The nanobody covered a largely helical surface of its target, a bacterial PAS domain-containing protein, together with neighbouring strands and a loop. Aliphatic and aromatic side chains lay alongside acidic ones on this surface. Nothing was measured: the structures were computed, and the effect of each substitution was judged from the predicted interface.

Target sequence: MPKQSMEQHHEEVVKGIAEQLKPVLEKSPQAIYVYLDDVHKICNKIFADMLGYGSVKEWVEMEAPLSDVIEEDQGNVIAAYENASEKMIASEIGVRVKNVKSGKIIKTRMILAPIAYSGHIFVMHFISRV

Starting nanobody sequence: QLQLQESGPGLVKPSETLSLTCTVSGGSVNAYGAVLSWIRQPPGKGLEWIGHIISQVFTNYNPSLKNRVTISVDTSKNQFSLKLSSVTAADTAVYYCARRMLAIPEFESRGQGTLVTVSS

Folding the sequences together gives this model.
């Protein structure tokens, strides 16, 4: 396939999965976030509130490094993400995150669950306080 | 639109350090799950993977080069870099930088490449 055609297909897939996940994000009692690609990400209000963001939009618009995860835990998050995205391995890990408003460290349990959509892998992140 | 551009000297003397920079636009070097890679193609040969860094946390290098290679990231400039020490004529190649996301393994963006000649 031509490279331009593959890029257009990718963009359509990203938009499609975002629409499919919208009801899940709106109805879930758990905090959820998903990275769709390098410039698109989504989360629900419960997640944004947990991390101290004023809105979902505020979180969606920030640059998304691992900086909200304490440095000691960042490697475990990326290793779990790699297993989910590369090997379709779901997992549960303990992760400490920092609330951006209060500055407090929150102990959480994070479930990484890979899903397939139109030939792409996306990783659902479900987060609960412990 | 994601774009990658290699920059650096095209001529390096033997025993010195080859240093290249990849400037990324339309996407972040610091994106979650980003895999930043360097690849090279010596004249008349196939592509050779040099190494990569994943989300600034995991760095892996080609075992044949690992003692001479450093890949680093400068988030403030949205750049990542290659240093290859103690070069010889065997290191003459077209060098490419590349970026992909872990969750989207078949969609990779690659620079146009830059020729580096090691002259003896």
């Amino acid at each position: 396939m031509p490279k331009q055609s593959m890029e257009q297909h990718h963009e359509e897939v990203v938009k499609g999965i975002a629409e499919q996940l919208k009801p899940v994000l709106e109805k879930s009692p758990q905090a959820i976030y998903v990275y769709l690609d390098d410039v698109h990400k989504i989360c629900n209000k419960i997640f944004a509130d947990m991390l101290g963001y004023g809105s979902v939009k505020e979180w969606v618009e920030m640059e998304a490094p691992l900086s909200d995860v304490i440095e000691e835990d960042q490697g475990n998050v990326i290793a779990a993400y790699e297993n989910a995205s590369e090997k379709m391995i779901a997992s549960e890990i303990g992760v400490r995150v920092k609330n951006v408003k209060s500055g407090k460290i929150i102990k959480t349990r994070m479930i990484l669950a890979p899903i397939a959509y139109s030939g792409h892998i996306f990783v659902m992140h479900f987060i609960s306080r412990v | 639109q994601l774009q990658l551009q290699e920059s650096g000297p095209g001529l390096v003397k033997p025993s010195e350090t080859l240093s290249l920079t990849c400037t990324v636009s339309g996407g972040s070097v610091n994106a979650y799950g980003a895999v930043l890679s360097w690849i090279r193609q010596p004249p008349g040969k196939g592509l050779e993977w040099i190494g990569h860094i994943i989300s600034q946390v995991f760095t892996n290098y080609n075992p044949s080069l690992k003692n001479r290679v450093t890949i680093s990231v400068d988030t403030s400039k949205n750049q990542f870099s290659l240093k290859l020490s103690s070069v010889t004529a065997a290191d003459t190649a077209v060098y490419y930088c590349a970026r992909r996301m872990l969750a989207i393994p078949e969609f990779e963006s690659r620079g146009q490449g830059t020729l580096v000649t090691v002259s003896s």

Residues were numbered sequentially along each chain, not by an antibody scheme. Each step was compared with the parent sequence, meaning the best design up to that point.

The first step, Y32I, replaced a CDR1 tyrosine that lay against target Y35, L66, V77, I78, Y81 and H125 and hydrogen-bonded to the histidine. The substitution was predicted to be deleterious. No reliable complex emerged, perhaps because a short, branched side chain could neither span this site nor form the hydrogen bond.

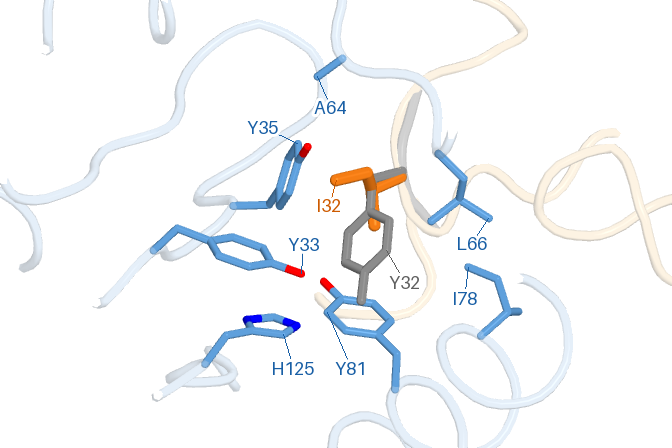
Y32I laid onto the parent's pose, with the old side chain in gray, the new one in orange, and target Y33, Y35, L66, I78, Y81 and H125 in blue. The close-ups each come from a single predicted structure, whose polar contacts are dashed; the text goes by what most predictions agree on, which may be fewer bonds.

Also in CDR1, N30D altered an asparagine that only grazed target A64 and P65. The variant was a poorer predicted binder, and its placement was uncertain. Such light contacts did not explain the result, although an added negative charge may have been unwelcome near target E63.

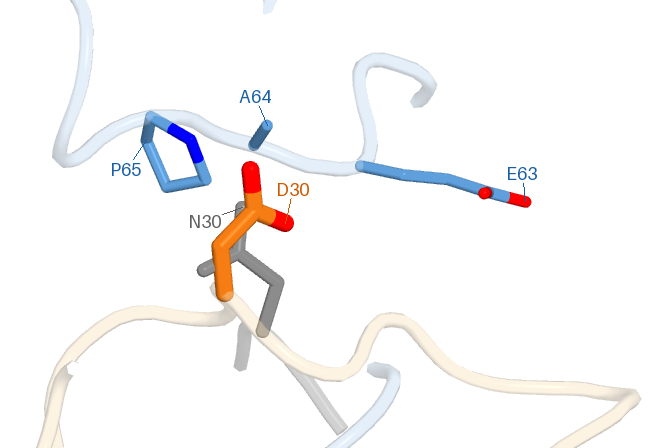
N30D with target E63, A64 and P65.

In CDR3, R99Y exchanged an arginine that rested against target D38 in a salt bridge. Predicted binding weakened, and the nanobody could not be positioned with confidence. A neutral tyrosine presumably could not replace the charge pairing.

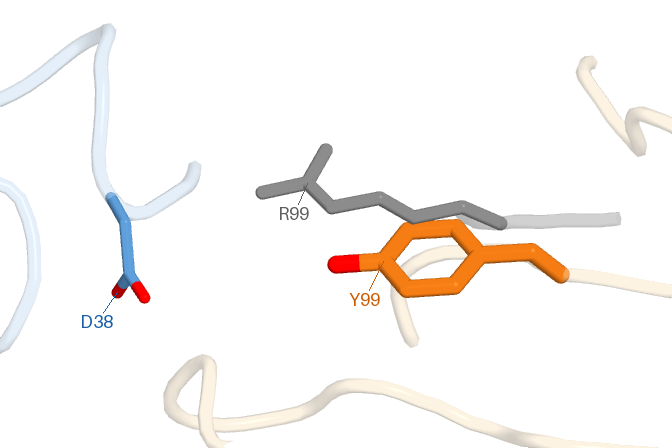
R99Y beside target D38.

G33E added a side chain to a CDR1 glycine that had marginal contact with target I78 and Y81. This was predicted to be deleterious and left the binding mode unresolved. Glutamate may have been too large, as well as charged, for a space beside these nonpolar groups.

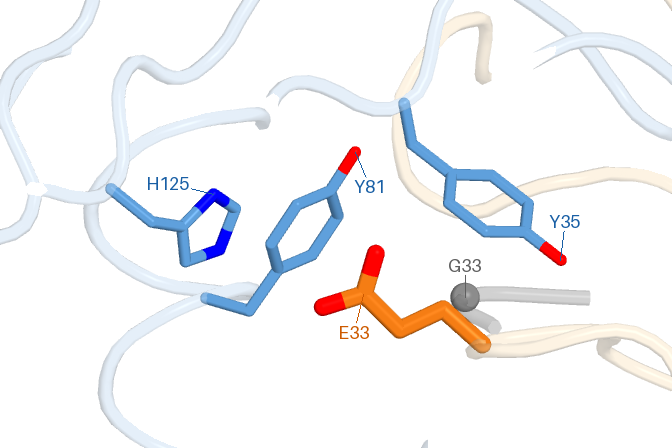
G33E with target Y35, Y81 and H125.

The next step, Y32G, removed the ring that reached target Y35, L66, Y81 and their neighbours, along with the hydrogen bond to H125. A poorer predicted binder resulted, with no well-defined arrangement on the target. Glycine probably left the site unfilled and may have loosened the loop.

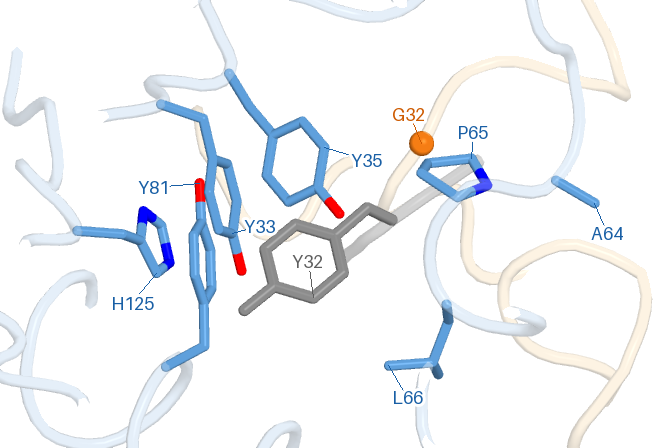
Y32G among target Y33, Y35, P65, L66, Y81 and H125.

Y32L put leucine in place of the same tyrosine, with its hydrophobic contacts and bond to target H125. It too was predicted to be deleterious, and no dependable pose was obtained. Together, the isoleucine, glycine and leucine variants suggested that hydrophobicity alone was insufficient, although they did not separate the role of the ring from that of its hydroxyl.

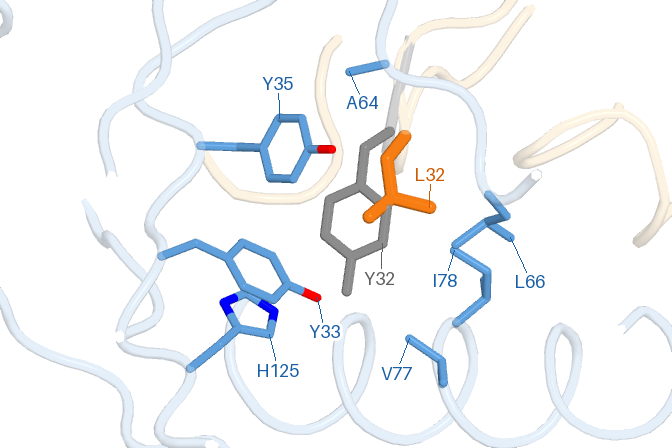
Y32L laid onto the parent's pose, with target Y33, Y35, L66, V77, I78 and H125.

With the starting design still the parent sequence, M101N replaced a CDR3 methionine that leaned on target D38. The substitution was predicted to be strongly beneficial and was carried forward. N101 hydrogen-bonded to D38, and its amide probably suited a carboxylate better than the nonpolar methionine had. The wider interface also shifted: binder H52 and N60 gained hydrogen bonds to target E82, and binder V57 met target L66, while binder Y32 lost its contacts with target V77 and H125. The gain may therefore have extended beyond the new local bond.

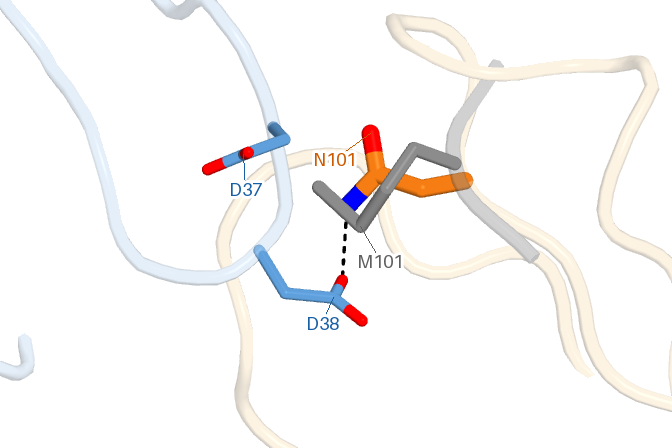
M101N beside target D37 and D38.

In CDR2, V57L lengthened a valine nestled against target L66, Q74, G75 and I78. The variant was a far poorer predicted binder and could not be placed reliably. Since both residues are hydrophobic, the likely problem was shape, with leucine reaching too far for a snug site.

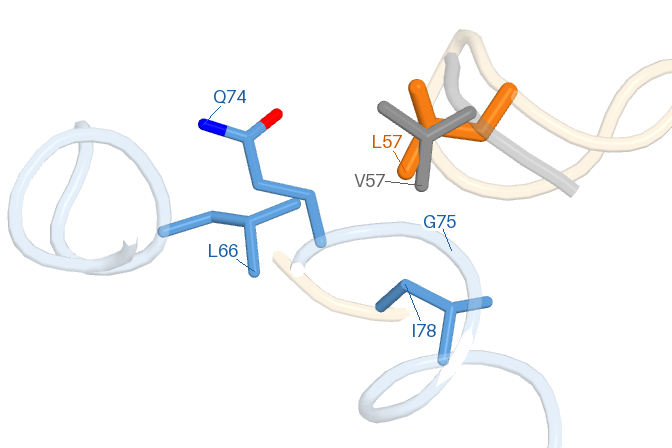
V57L with target L66, Q74, G75 and I78.

A103S added a hydroxyl to a CDR3 alanine that touched target L36. The predicted effect was strongly deleterious. Although the serine hydrogen-bonded to the L36 backbone, binder H52 and N60 both lost their bonds to target E82. The local bond may thus have come at the cost of the fit elsewhere.

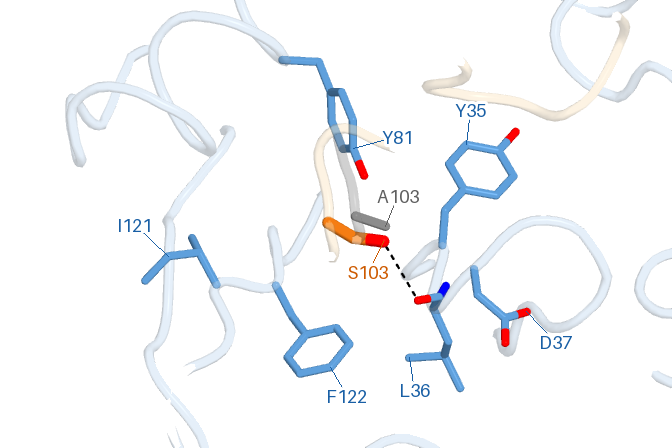
A103S with target Y35, L36, D37, Y81, I121 and F122.

F58Y added a hydroxyl to a CDR2 phenylalanine lying on I78 and A79 of a target helix. This gave a far better predicted binder, which became the parent sequence. Y58 kept the same packing, while binder Y32 regained its hydrogen bond to target H125, formed another to Y33 and contacted P65. The new hydroxyl had no evident partner, so local contacts did not explain the gain; better seating of CDR1 was one possibility.

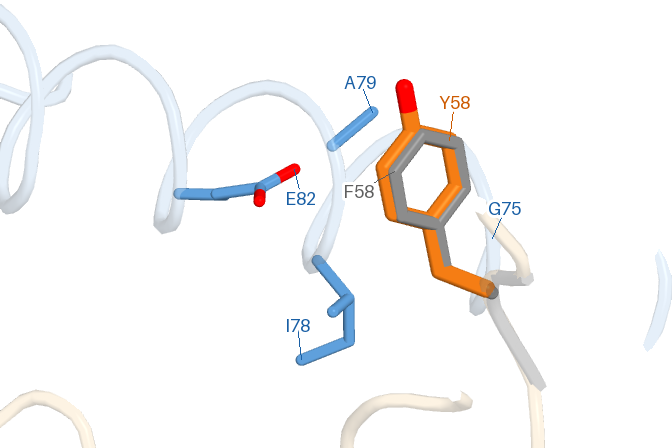
F58Y with target G75, I78, A79 and E82.

G33F introduced a ring at the CDR1 glycine, which by then only brushed target Y81. The substitution was predicted to be highly deleterious. F33 lay against target Y35, I78 and Y81, but binder Y32 lost its packing with I78 and Y81 and its hydrogen bond to target Y33. The rings apparently competed for one site, consistent with the glutamate variant in suggesting little room at this position.

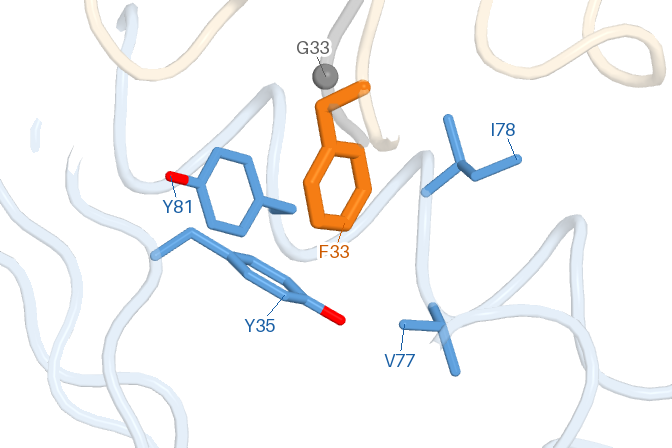
G33F among target Y35, V77, I78 and Y81.

S55R replaced a small CDR2 serine in contact with target I78. Predicted binding fell sharply, and no convincing complex was modelled. A long, charged side chain was probably hard to accommodate against this hydrophobic patch.

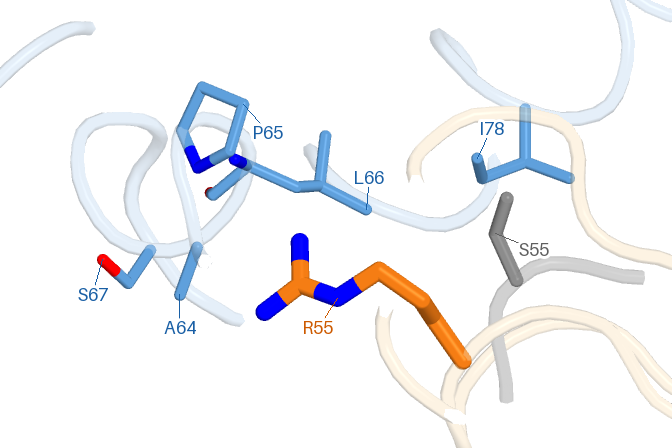
S55R with target A64, P65, L66, S67 and I78.

S55W exchanged the same serine, next to target I78, for tryptophan. This variant was also a much poorer predicted binder. The indole reached target Y35, L66 and I78, while binder Y32 lost contact with L66 and I78 and its bond to target Y33. Bulk seemed the difficulty common to arginine and tryptophan, with the latter taking surface from Y32.

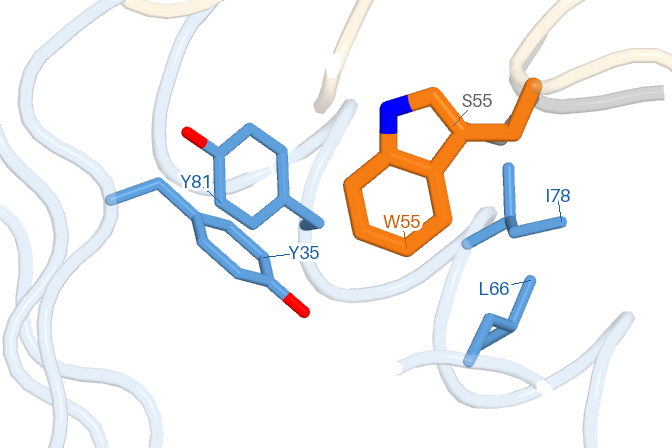
S55W among target Y35, L66, I78 and Y81.

L102I altered a CDR3 leucine that sat against target Y81, E82 and E86 and made a backbone hydrogen bond to S85. The substitution was predicted to be strongly deleterious. Isoleucine retained that bond and the contacts with Y81 and E82, but packed against S85 instead of E86. This modest shift did not readily account for so large an effect, though branching nearer the backbone may have strained the loop.

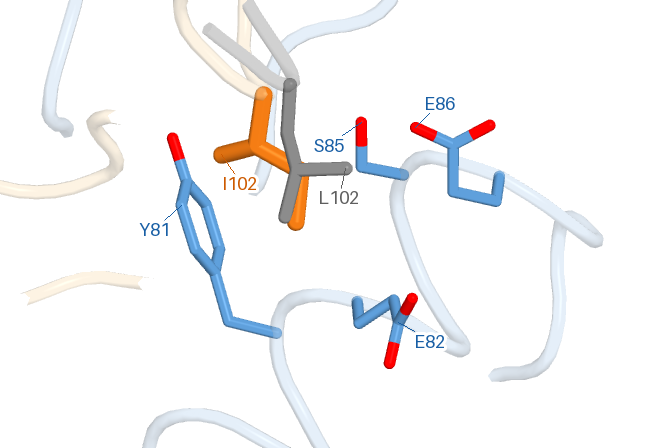
L102I with target Y81, E82, S85 and E86.

Q56S shortened a CDR2 glutamine that had no persistent contact with the target. It was predicted to be beneficial and was retained. Serine likewise made no lasting contact, but binder F107 came to rest on target H10, and binder V57 lost contact with target G75. Any benefit was presumably indirect, perhaps arising from the conformation of the loop.

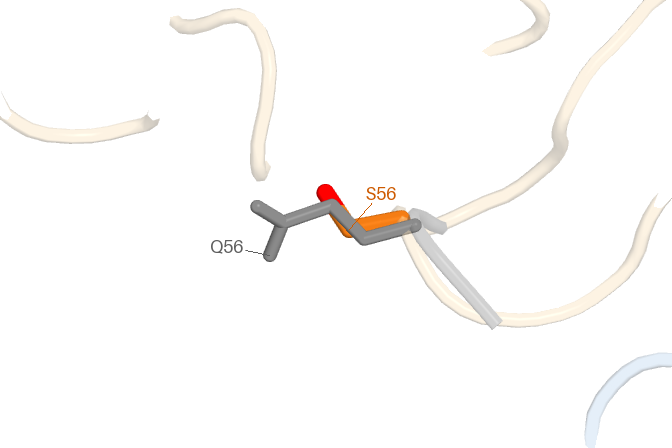
Q56S, with no target residue near enough to be drawn.

The best design overall combined M101N, F58Y and Q56S. It was a far better predicted binder than the starting nanobody, and its interface was modelled with confidence.

Final nanobody sequence: QLQLQESGPGLVKPSETLSLTCTVSGGSVNAYGAVLSWIRQPPGKGLEWIGHIISSVYTNYNPSLKNRVTISVDTSKNQFSLKLSSVTAADTAVYYCARRNLAIPEFESRGQGTLVTVSS

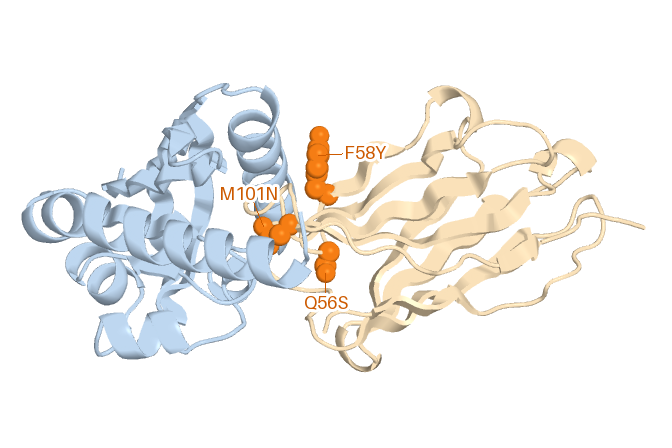
The whole final complex, with the target in pale blue, the binder in pale orange and the side chains that differ from the start as orange spheres.

Overall, the predictions favored a binder with tyrosine at position 32, packed among target Y35, P65, L66, I78 and Y81 and hydrogen-bonded to Y33 and H125. They also favored leaving it room, with glycine at binder position 33 and serine at 55. In CDR2, I54, V57 and Y58 covered target I78, with valine preferred to leucine at 57, tyrosine to phenylalanine at 58, and serine to glutamine at the non-contacting position 56. In CDR3, leucine at 102 suited the same helix better than isoleucine.

Around this packing, the favored design met the target's acidic residues with positive or hydrogen-bonding side chains: binder R99 and N101 at target D38, H52 and N60 at target E82, and R100 at target E86. Binder I104, E106 and F107 extended the interface toward target H10 and H120, but were not varied. The predictions argued against losing the salt bridge to D38, placing acids at binder positions 30 or 33, replacing binder A103 with serine, and adding bulk that competed with binder Y32, even when that bulk made contacts of its own.